The target is a DUF5666 domain-containing protein from a Terriglobia bacterium. Its binding site is formed mostly by β-strands and two loops, with hydrophobic side chains lying among charged ones. The binder was a 126-residue nanobody, numbered sequentially along its chain. Every structure and binding outcome described here was computed, not measured.

Target sequence: MKTVTTLTTVFLGLAVSSFAADFKGFVQDESCSTKPAMKGDAACAKRCIDRGQKAVLVTEDGKIFKLAEQDKIKEHAGHNVTITGKLDGDTISIEKVTM

Starting nanobody, the first parent sequence: EVQLQASGGGLVQAGGSLRLSCAASGRTSSIKTTAWFRQAPGKEREFVTAITSNDVMKSYTDSVKGRFTISRDNAKNTVYLEMNSLKPEDTAVYYCATSDRFLYSLPYRPEKYNYWGQGTQVTVSS

In silico complex, binder last:
Amino acid sequence: MKTVTTLTTVFLGLAVSSFAADFKGFVQDESCSTKPAMKGDAACAKRCIDRGQKAVLVTEDGKIFKLAEQDKIKEHAGHNVTITGKLDGDTISIEKVTM
Amino acid sequence: EVQLQASGGGLVQAGGSLRLSCAASGRTSSIKTTAWFRQAPGKEREFVTAITSNDVMKSYTDSVKGRFTISRDNAKNTVYLEMNSLKPEDTAVYYCATSDRFLYSLPYRPEKYNYWGQGTQVTVSS
């Protein structure tokens, strides 16, 4: 009597969902984001982003996240926000911004 | 070493609320990310939510967004999971876990967690 155990490997293509997360930080211009003296300088952030500098998210502990959708974030320059989005590498793809 | 004690489970009717606690002891200053996972009978363990110790990141699986809230109390070395609007589908053993790294992009991967607590049973009846 032959017992044939057929292992049917069903690779269901699991849709690997990138989990969206909430990230808290300050919307700062990239050029000043690495300068501790400029941390949280709302006037500088607003001016530099208005002049076309890239906006980034700077966390309280100094981590910097790049932001993919610049058009979604410009009006939040110089504010603390919560960004809902998906992180890939060091760049957040923005789904939602709240204050 | 870090030791984790999960508590606060119980039996509750649908629409009800529970608060789970994950109390940490030992080398608690090493904890950078705390997460809740759950496992229902016959199912794989699944990610529920995570928080980083620096308050930068919170993440929730889609099925619990708007109903569950994760929070920290650093003075007590305790992470809470406030569960509201509970559904029978939330019935599971809930586990807390910690990592010594900030898991900003991959908090849902169980292999990233160094320490695991004992589970606490949550049962939601119709």

In the starting model, the binder's CDR2 paired its backbone with target Asp22 and Lys24, while CDR3 rested against target Phe19, Phe23, Lys63, Phe65 and Leu87.

## Design 1

With glutamine in place of Ser105 and aspartate in place of Asn114, both in CDR3, predicted binding was unchanged. Gln105 lay against target Leu87 as serine had, and position 114 made no lasting contact either way. Neither was kept.

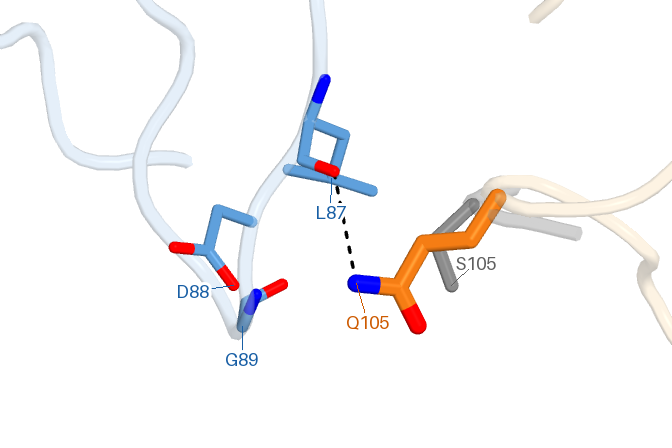
Glutamine in place of Ser105 near target Leu87 and Gly89, with the old side chain gray, the new orange and target residues blue. Here and below, any dashes link polar atoms that lie close in one sampled model; the text counts only contacts that most of the models share.

## Design 2

Glycine in place of Asn54, threonine in place of Val56 and arginine in place of Lys58 in CDR2, with tryptophan in place of CDR3's Tyr108, reduced predicted binding. Gly54 gave up a hydrogen bond to target Asp61, and the more polar Thr56 lost valine's contact with target Phe65. These losses may have outweighed the gains, including a salt bridge from binder Asp55 to target Lys24.

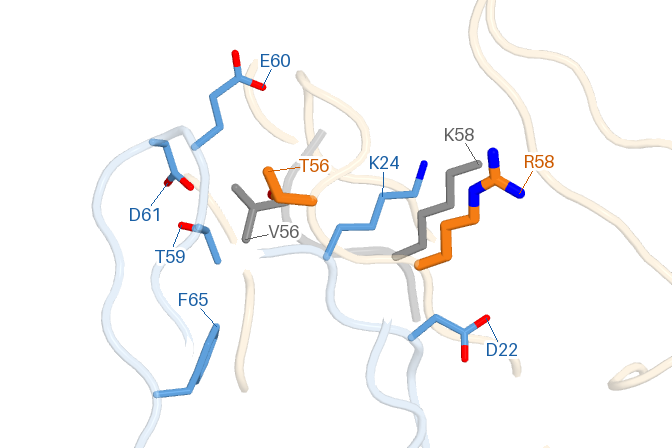
Threonine in place of Val56 and arginine in place of Lys58, with target Asp22, Lys24, Thr59 and Phe65.

## Design 3

Leucine in place of Met57 and phenylalanine in place of Lys58, Tyr104 and tryptophan aside, were not tested separately: this design had leucine at 57, phenylalanine at both 58 and 104, and tryptophan in place of Tyr108. Predicted binding fell sharply, and no reliable complex emerged. Met57 and Tyr104 had both covered target Phe23, so disturbing that hydrophobic patch was one possible cause.

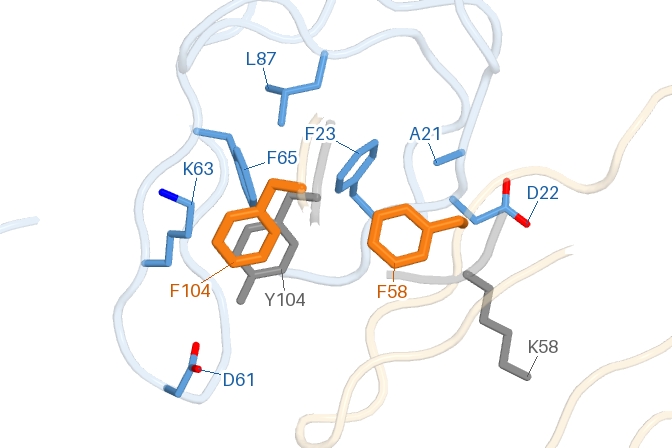
Phenylalanine in place of Tyr104 and Lys58, laid onto the parent's pose near target Asp22, Phe23 and Phe65.

## Design 4

Tyrosine in place of Val56, alone, was expected to reduce affinity greatly. Valine had fitted against target Thr59 and Phe65 while its backbone bonded to target Lys24. The variant could not be placed confidently, suggesting that a large ring had no room beside the paired strands.

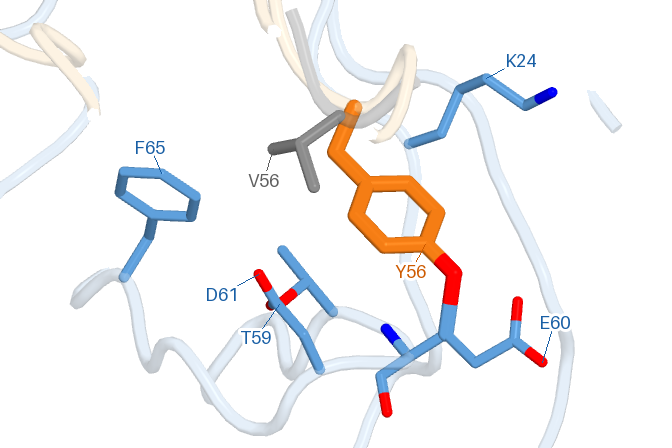
Tyrosine in place of Val56, with target Lys24, Thr59 and Phe65.

## Design 5

Arginine in place of Lys58 came with three CDR3 substitutions: glutamine in place of Ser105, glycine in place of Leu106 and leucine in place of Lys112. Predicted binding was improved, and this became the parent sequence.

Arg58 preserved the backbone bond to target Asp22, though its positive charge lay near target Lys24. Binder Asp55 gained a salt bridge to that lysine, perhaps offsetting the repulsion. Gln105 still touched target Leu87, and positions 106 and 112 had no persistent contacts. No single substitution could be credited.

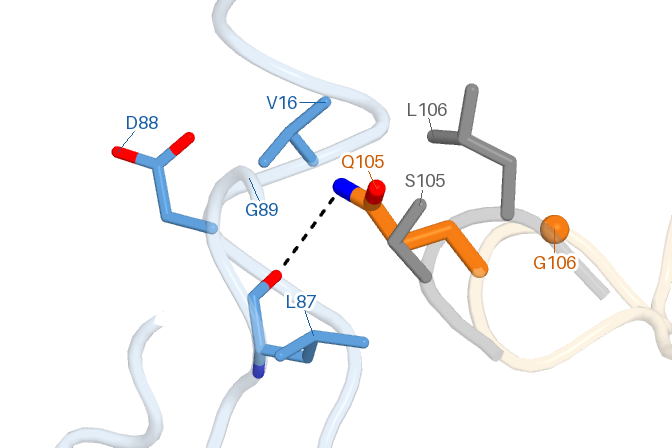
Glutamine in place of Ser105 and glycine in place of Leu106, with target Val16, Leu87 and Gly89.

## Design 6

Lysine in place of Arg58, serine in place of Gln105, valine in place of Pro107 and aspartate in place of Glu111 were together expected to reduce affinity. Ser105 touched target Gly89 instead of Leu87, Val107 reached target Phe19, and position 111 stayed uninvolved. The binder's framework gained contacts, but its Asp55 lost the salt bridge to target Lys24, which may have mattered more.

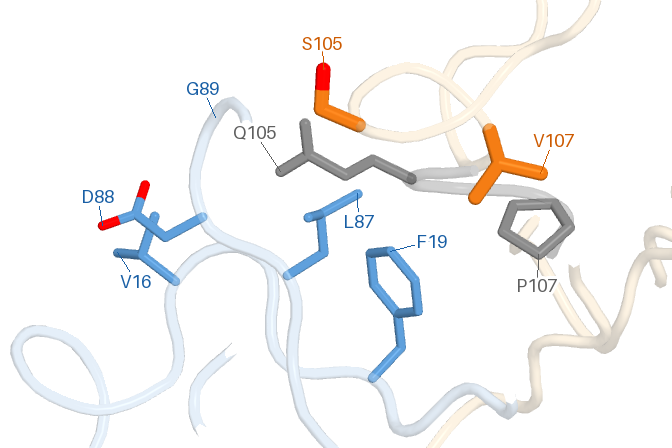
Serine in place of Gln105 and valine in place of Pro107, with target Phe19, Leu87 and Gly89.

## Design 7

Asparagine in place of Thr33 in CDR1 and leucine in place of Tyr108 improved predicted binding, and both entered the parent sequence. Position 33 made no stable contact, while Leu108 took over tyrosine's packing against target Phe19.

Binder Met57 now reached that ring too. In the framework, Tyr60 gained a backbone bond to target Ala20 and Asp62 a salt bridge to target Lys86, although Asn54 lost its bond to target Asp61 and Gln105 left target Leu87. The smaller leucine may have allowed closer seating, but it was not tested alone.

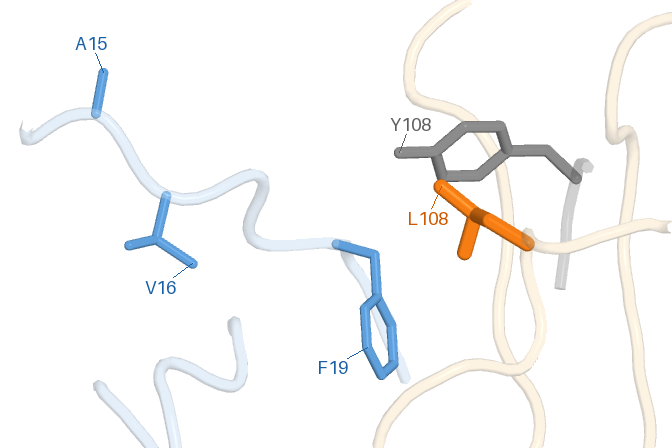
Leucine in place of Tyr108, with target Ala15, Val16 and Phe19.

## Design 8

Alanine in place of Ser99 and aspartate in place of Gln105, both in CDR3, left predicted binding about the same and were not retained. Position 99 had no regular target contact. Asp105 lost glutamine's hydrogen bond to the backbone of target Gly89, so that bond appeared dispensable here.

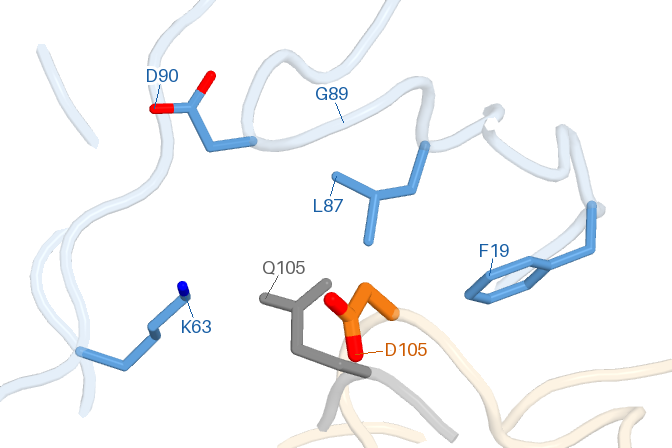
Aspartate in place of Gln105, with target Leu87, Gly89 and Asp90.

## Design 9

Isoleucine in place of Phe102 in CDR3 was expected to enhance affinity, and was carried into the parent sequence. Both side chains only grazed target Asp61, so the contacts did not explain the gain. An effect on the loop's shape was possible.

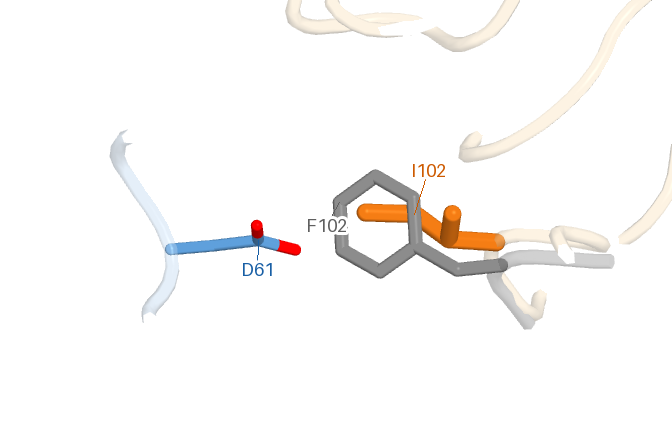
Isoleucine in place of Phe102, beside target Asp61.

## Design 10

Predicted binding was reduced with leucine in place of Asp55, isoleucine in place of Val56, glutamine in place of Arg58 and methionine in place of Leu108. Gln58 replaced the like-charge approach to target Lys24 with a hydrogen bond, Ile56 added contact with target Asp61, and Met108 stayed on target Phe19. Uncharged Leu55, however, could not form the salt bridge to Lys24, the likeliest cost.

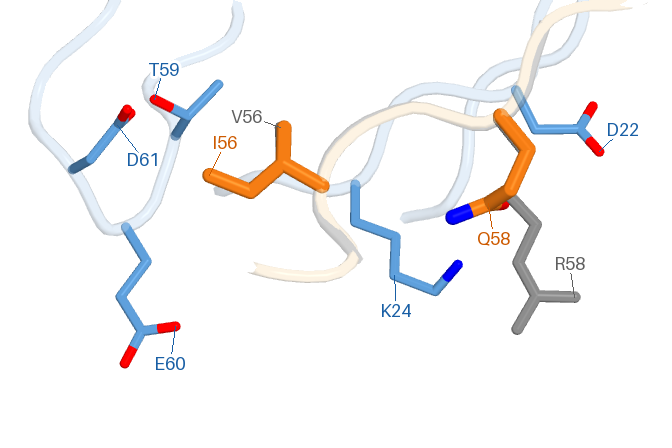
Isoleucine in place of Val56 and glutamine in place of Arg58, with target Asp22, Lys24, Thr59 and Asp61.

## Design 11

Glutamine in place of Asn54 and of Leu108, with valine in place of Met57 and of Pro107, greatly reduced predicted binding. No dependable pose remained. Binder positions 57, 107 and 108 had all packed against target Phe19, so changing them together probably undid that hydrophobic cluster.

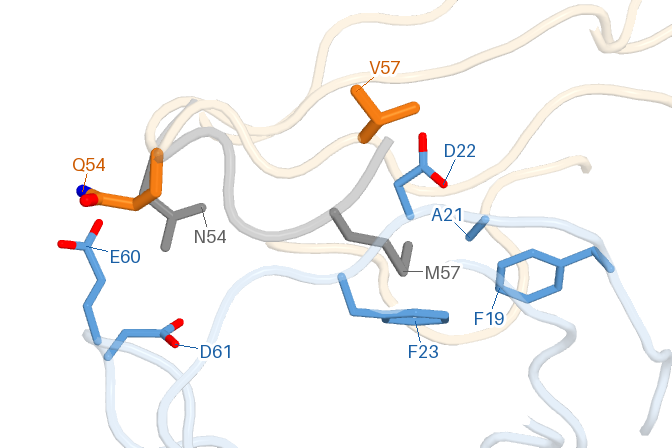
Valine in place of Met57 and glutamine in place of Asn54, laid onto the parent's pose near target Phe19, Phe23 and Asp61.

## Design 12

Histidine in place of Asn54 and of Arg58, glutamine in place of Tyr104 and valine in place of Pro107 were expected to reduce affinity severely. The complex could not be modelled with confidence. Tyr104 had hydrogen-bonded to target Asp61 and lain against target Lys63 and Phe65. Glutamine lacks that broad aromatic face, though the other substitutions may have contributed.

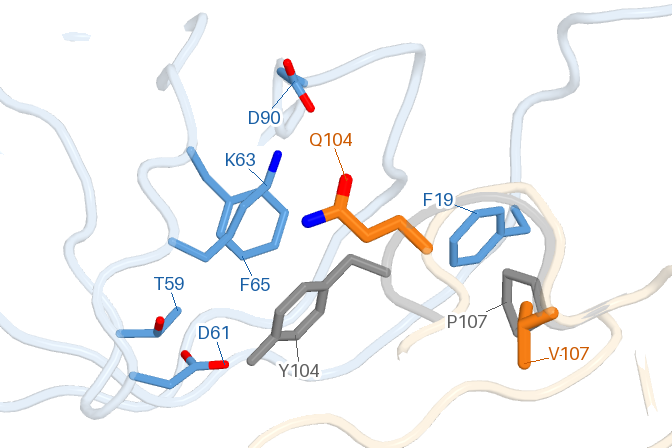
Glutamine in place of Tyr104 and valine in place of Pro107, laid onto the parent's pose near target Phe19, Asp61, Lys63 and Phe65.

## Design 13

Valine in place of Met57, on its own, caused a large drop in predicted binding. Methionine had spanned target Phe19, Ala21 and Phe23, whereas the short, branched valine reached only Phe23. Binder Tyr104 also lost its packing against target Asp61, and Gln105 its hydrogen bond to target Asp90, suggesting that methionine helped seat CDR3 as well.

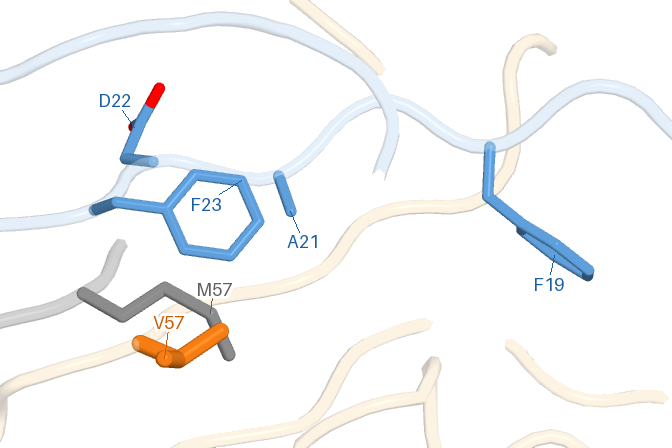
Valine in place of Met57, with target Phe19, Ala21 and Phe23.

## Design 14

With glycine in place of Gln105, predicted binding was much reduced. Hydrogen bonds to target Gly89 and Asp90 gave way to glancing contact with target Ser17 and Leu87. Since aspartate had been tolerated in design 8 without steady contacts, lost bonds were probably not the whole explanation. A second glycine beside binder Gly106 may have made the loop too flexible.

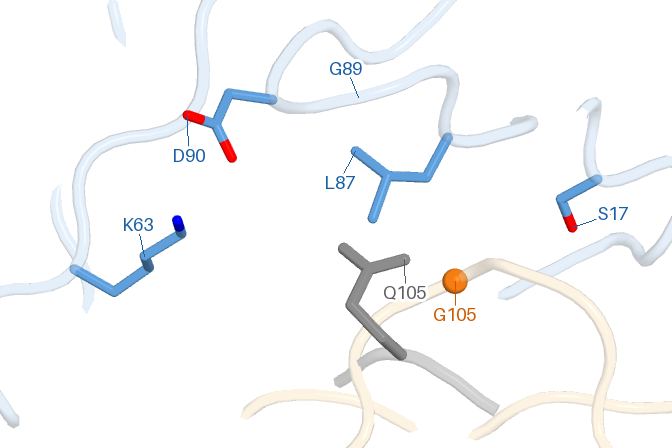
Glycine in place of Gln105, with target Ser17, Leu87, Gly89 and Asp90.

## Design 15

Tryptophan in place of Asn54 and serine in place of Val56 reduced predicted binding steeply, leaving no credible pose. Asn54 had only brushed target Glu60 and Asp61, an acidic loop that may suit a bulky ring poorly. Serine also removed valine's nonpolar surface beside target Thr59. Either could have been responsible.

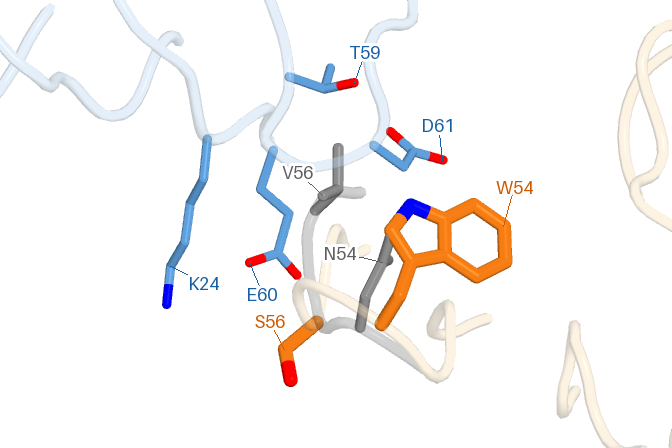
Serine in place of Val56 and tryptophan in place of Asn54, with target Lys24, Thr59, Glu60 and Asp61.

## Design 16

Isoleucine in place of Met57 and methionine in place of Pro107 were expected to reduce affinity greatly. Met107 kept contact with target Phe19, but Ile57 lay against target Phe23 and Phe65, abandoning Phe19 and Ala21. The same CDR3 contacts disappeared as in design 13, again suggesting that a branched side chain could not match methionine's reach.

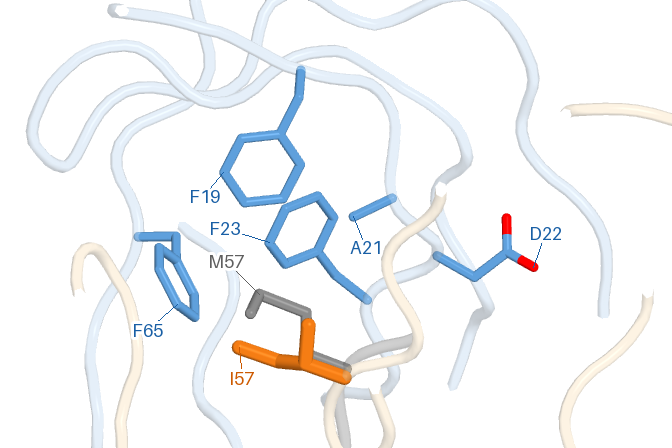
Isoleucine in place of Met57, with target Phe19, Ala21, Phe23 and Phe65.

## Design 17

Leucine in place of Ile102 and serine in place of Tyr104 left predicted binding greatly reduced, with no trustworthy pose. Ile102 had scarcely met the target, so the likelier cause was serine's inability to cover target Lys63 and Phe65 or reach Asp61 as tyrosine had.

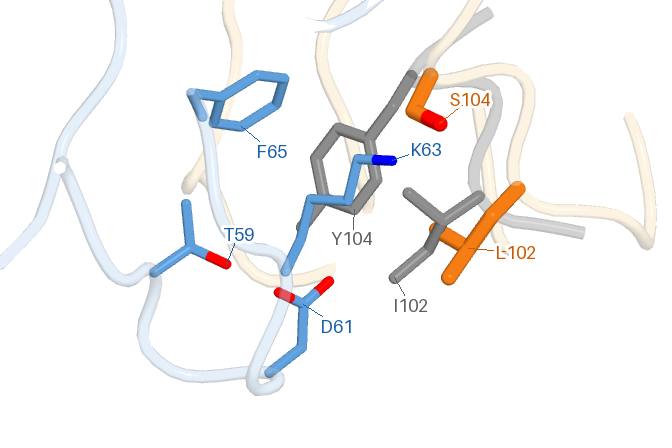
Serine in place of Tyr104 and leucine in place of Ile102, with target Asp61, Lys63 and Phe65.

## What the target favors

Design 9 was the best overall, with a confidently modelled interface and predicted binding greatly improved over the start. It carried Asn33, Arg58, Ile102, Gln105, Gly106, Leu108 and Leu112.

Final sequence: EVQLQASGGGLVQAGGSLRLSCAASGRTSSIKNTAWFRQAPGKEREFVTAITSNDVMRSYTDSVKGRFTISRDNAKNTVYLEMNSLKPEDTAVYYCATSDRILYQGPLRPELYNYWGQGTQVTVSS

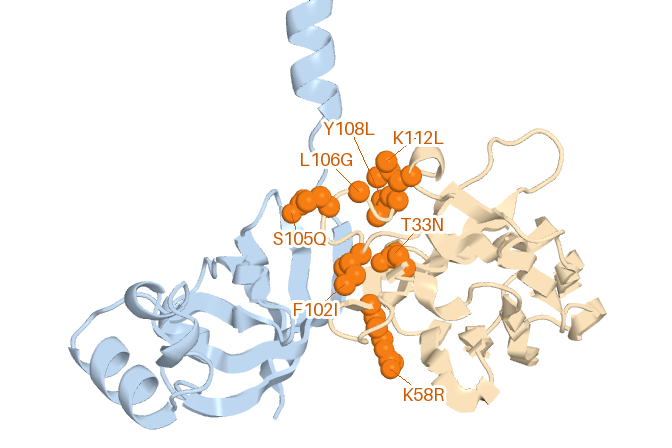
The final complex, with the target pale blue, the binder pale orange and side chains that differ from the start as orange spheres.

The predictions favored a binder whose residues 56, 58 and 60 paired their backbones with target Lys24, Asp22 and Ala20. Along that strand they preferred compact, nonpolar valine at 56 and long, unbranched methionine at 57, which joined binder Pro107 and Leu108 around target Phe19. Around this core, binder Asp55, Asp62 and Lys65 complemented the charges of target Lys24, Lys86 and Glu95.

In CDR3, the predictions favored isoleucine over phenylalanine at 102, tyrosine at 104 to cover target Phe65 and bond to Asp61, and a polar side chain at 105. The clearest things to avoid were a large ring at 56, a short branched residue at 57 and glycine at 105. Removing the acid at 55 or the tyrosine at 104 also looked unfavorable, though both were tested only alongside other substitutions.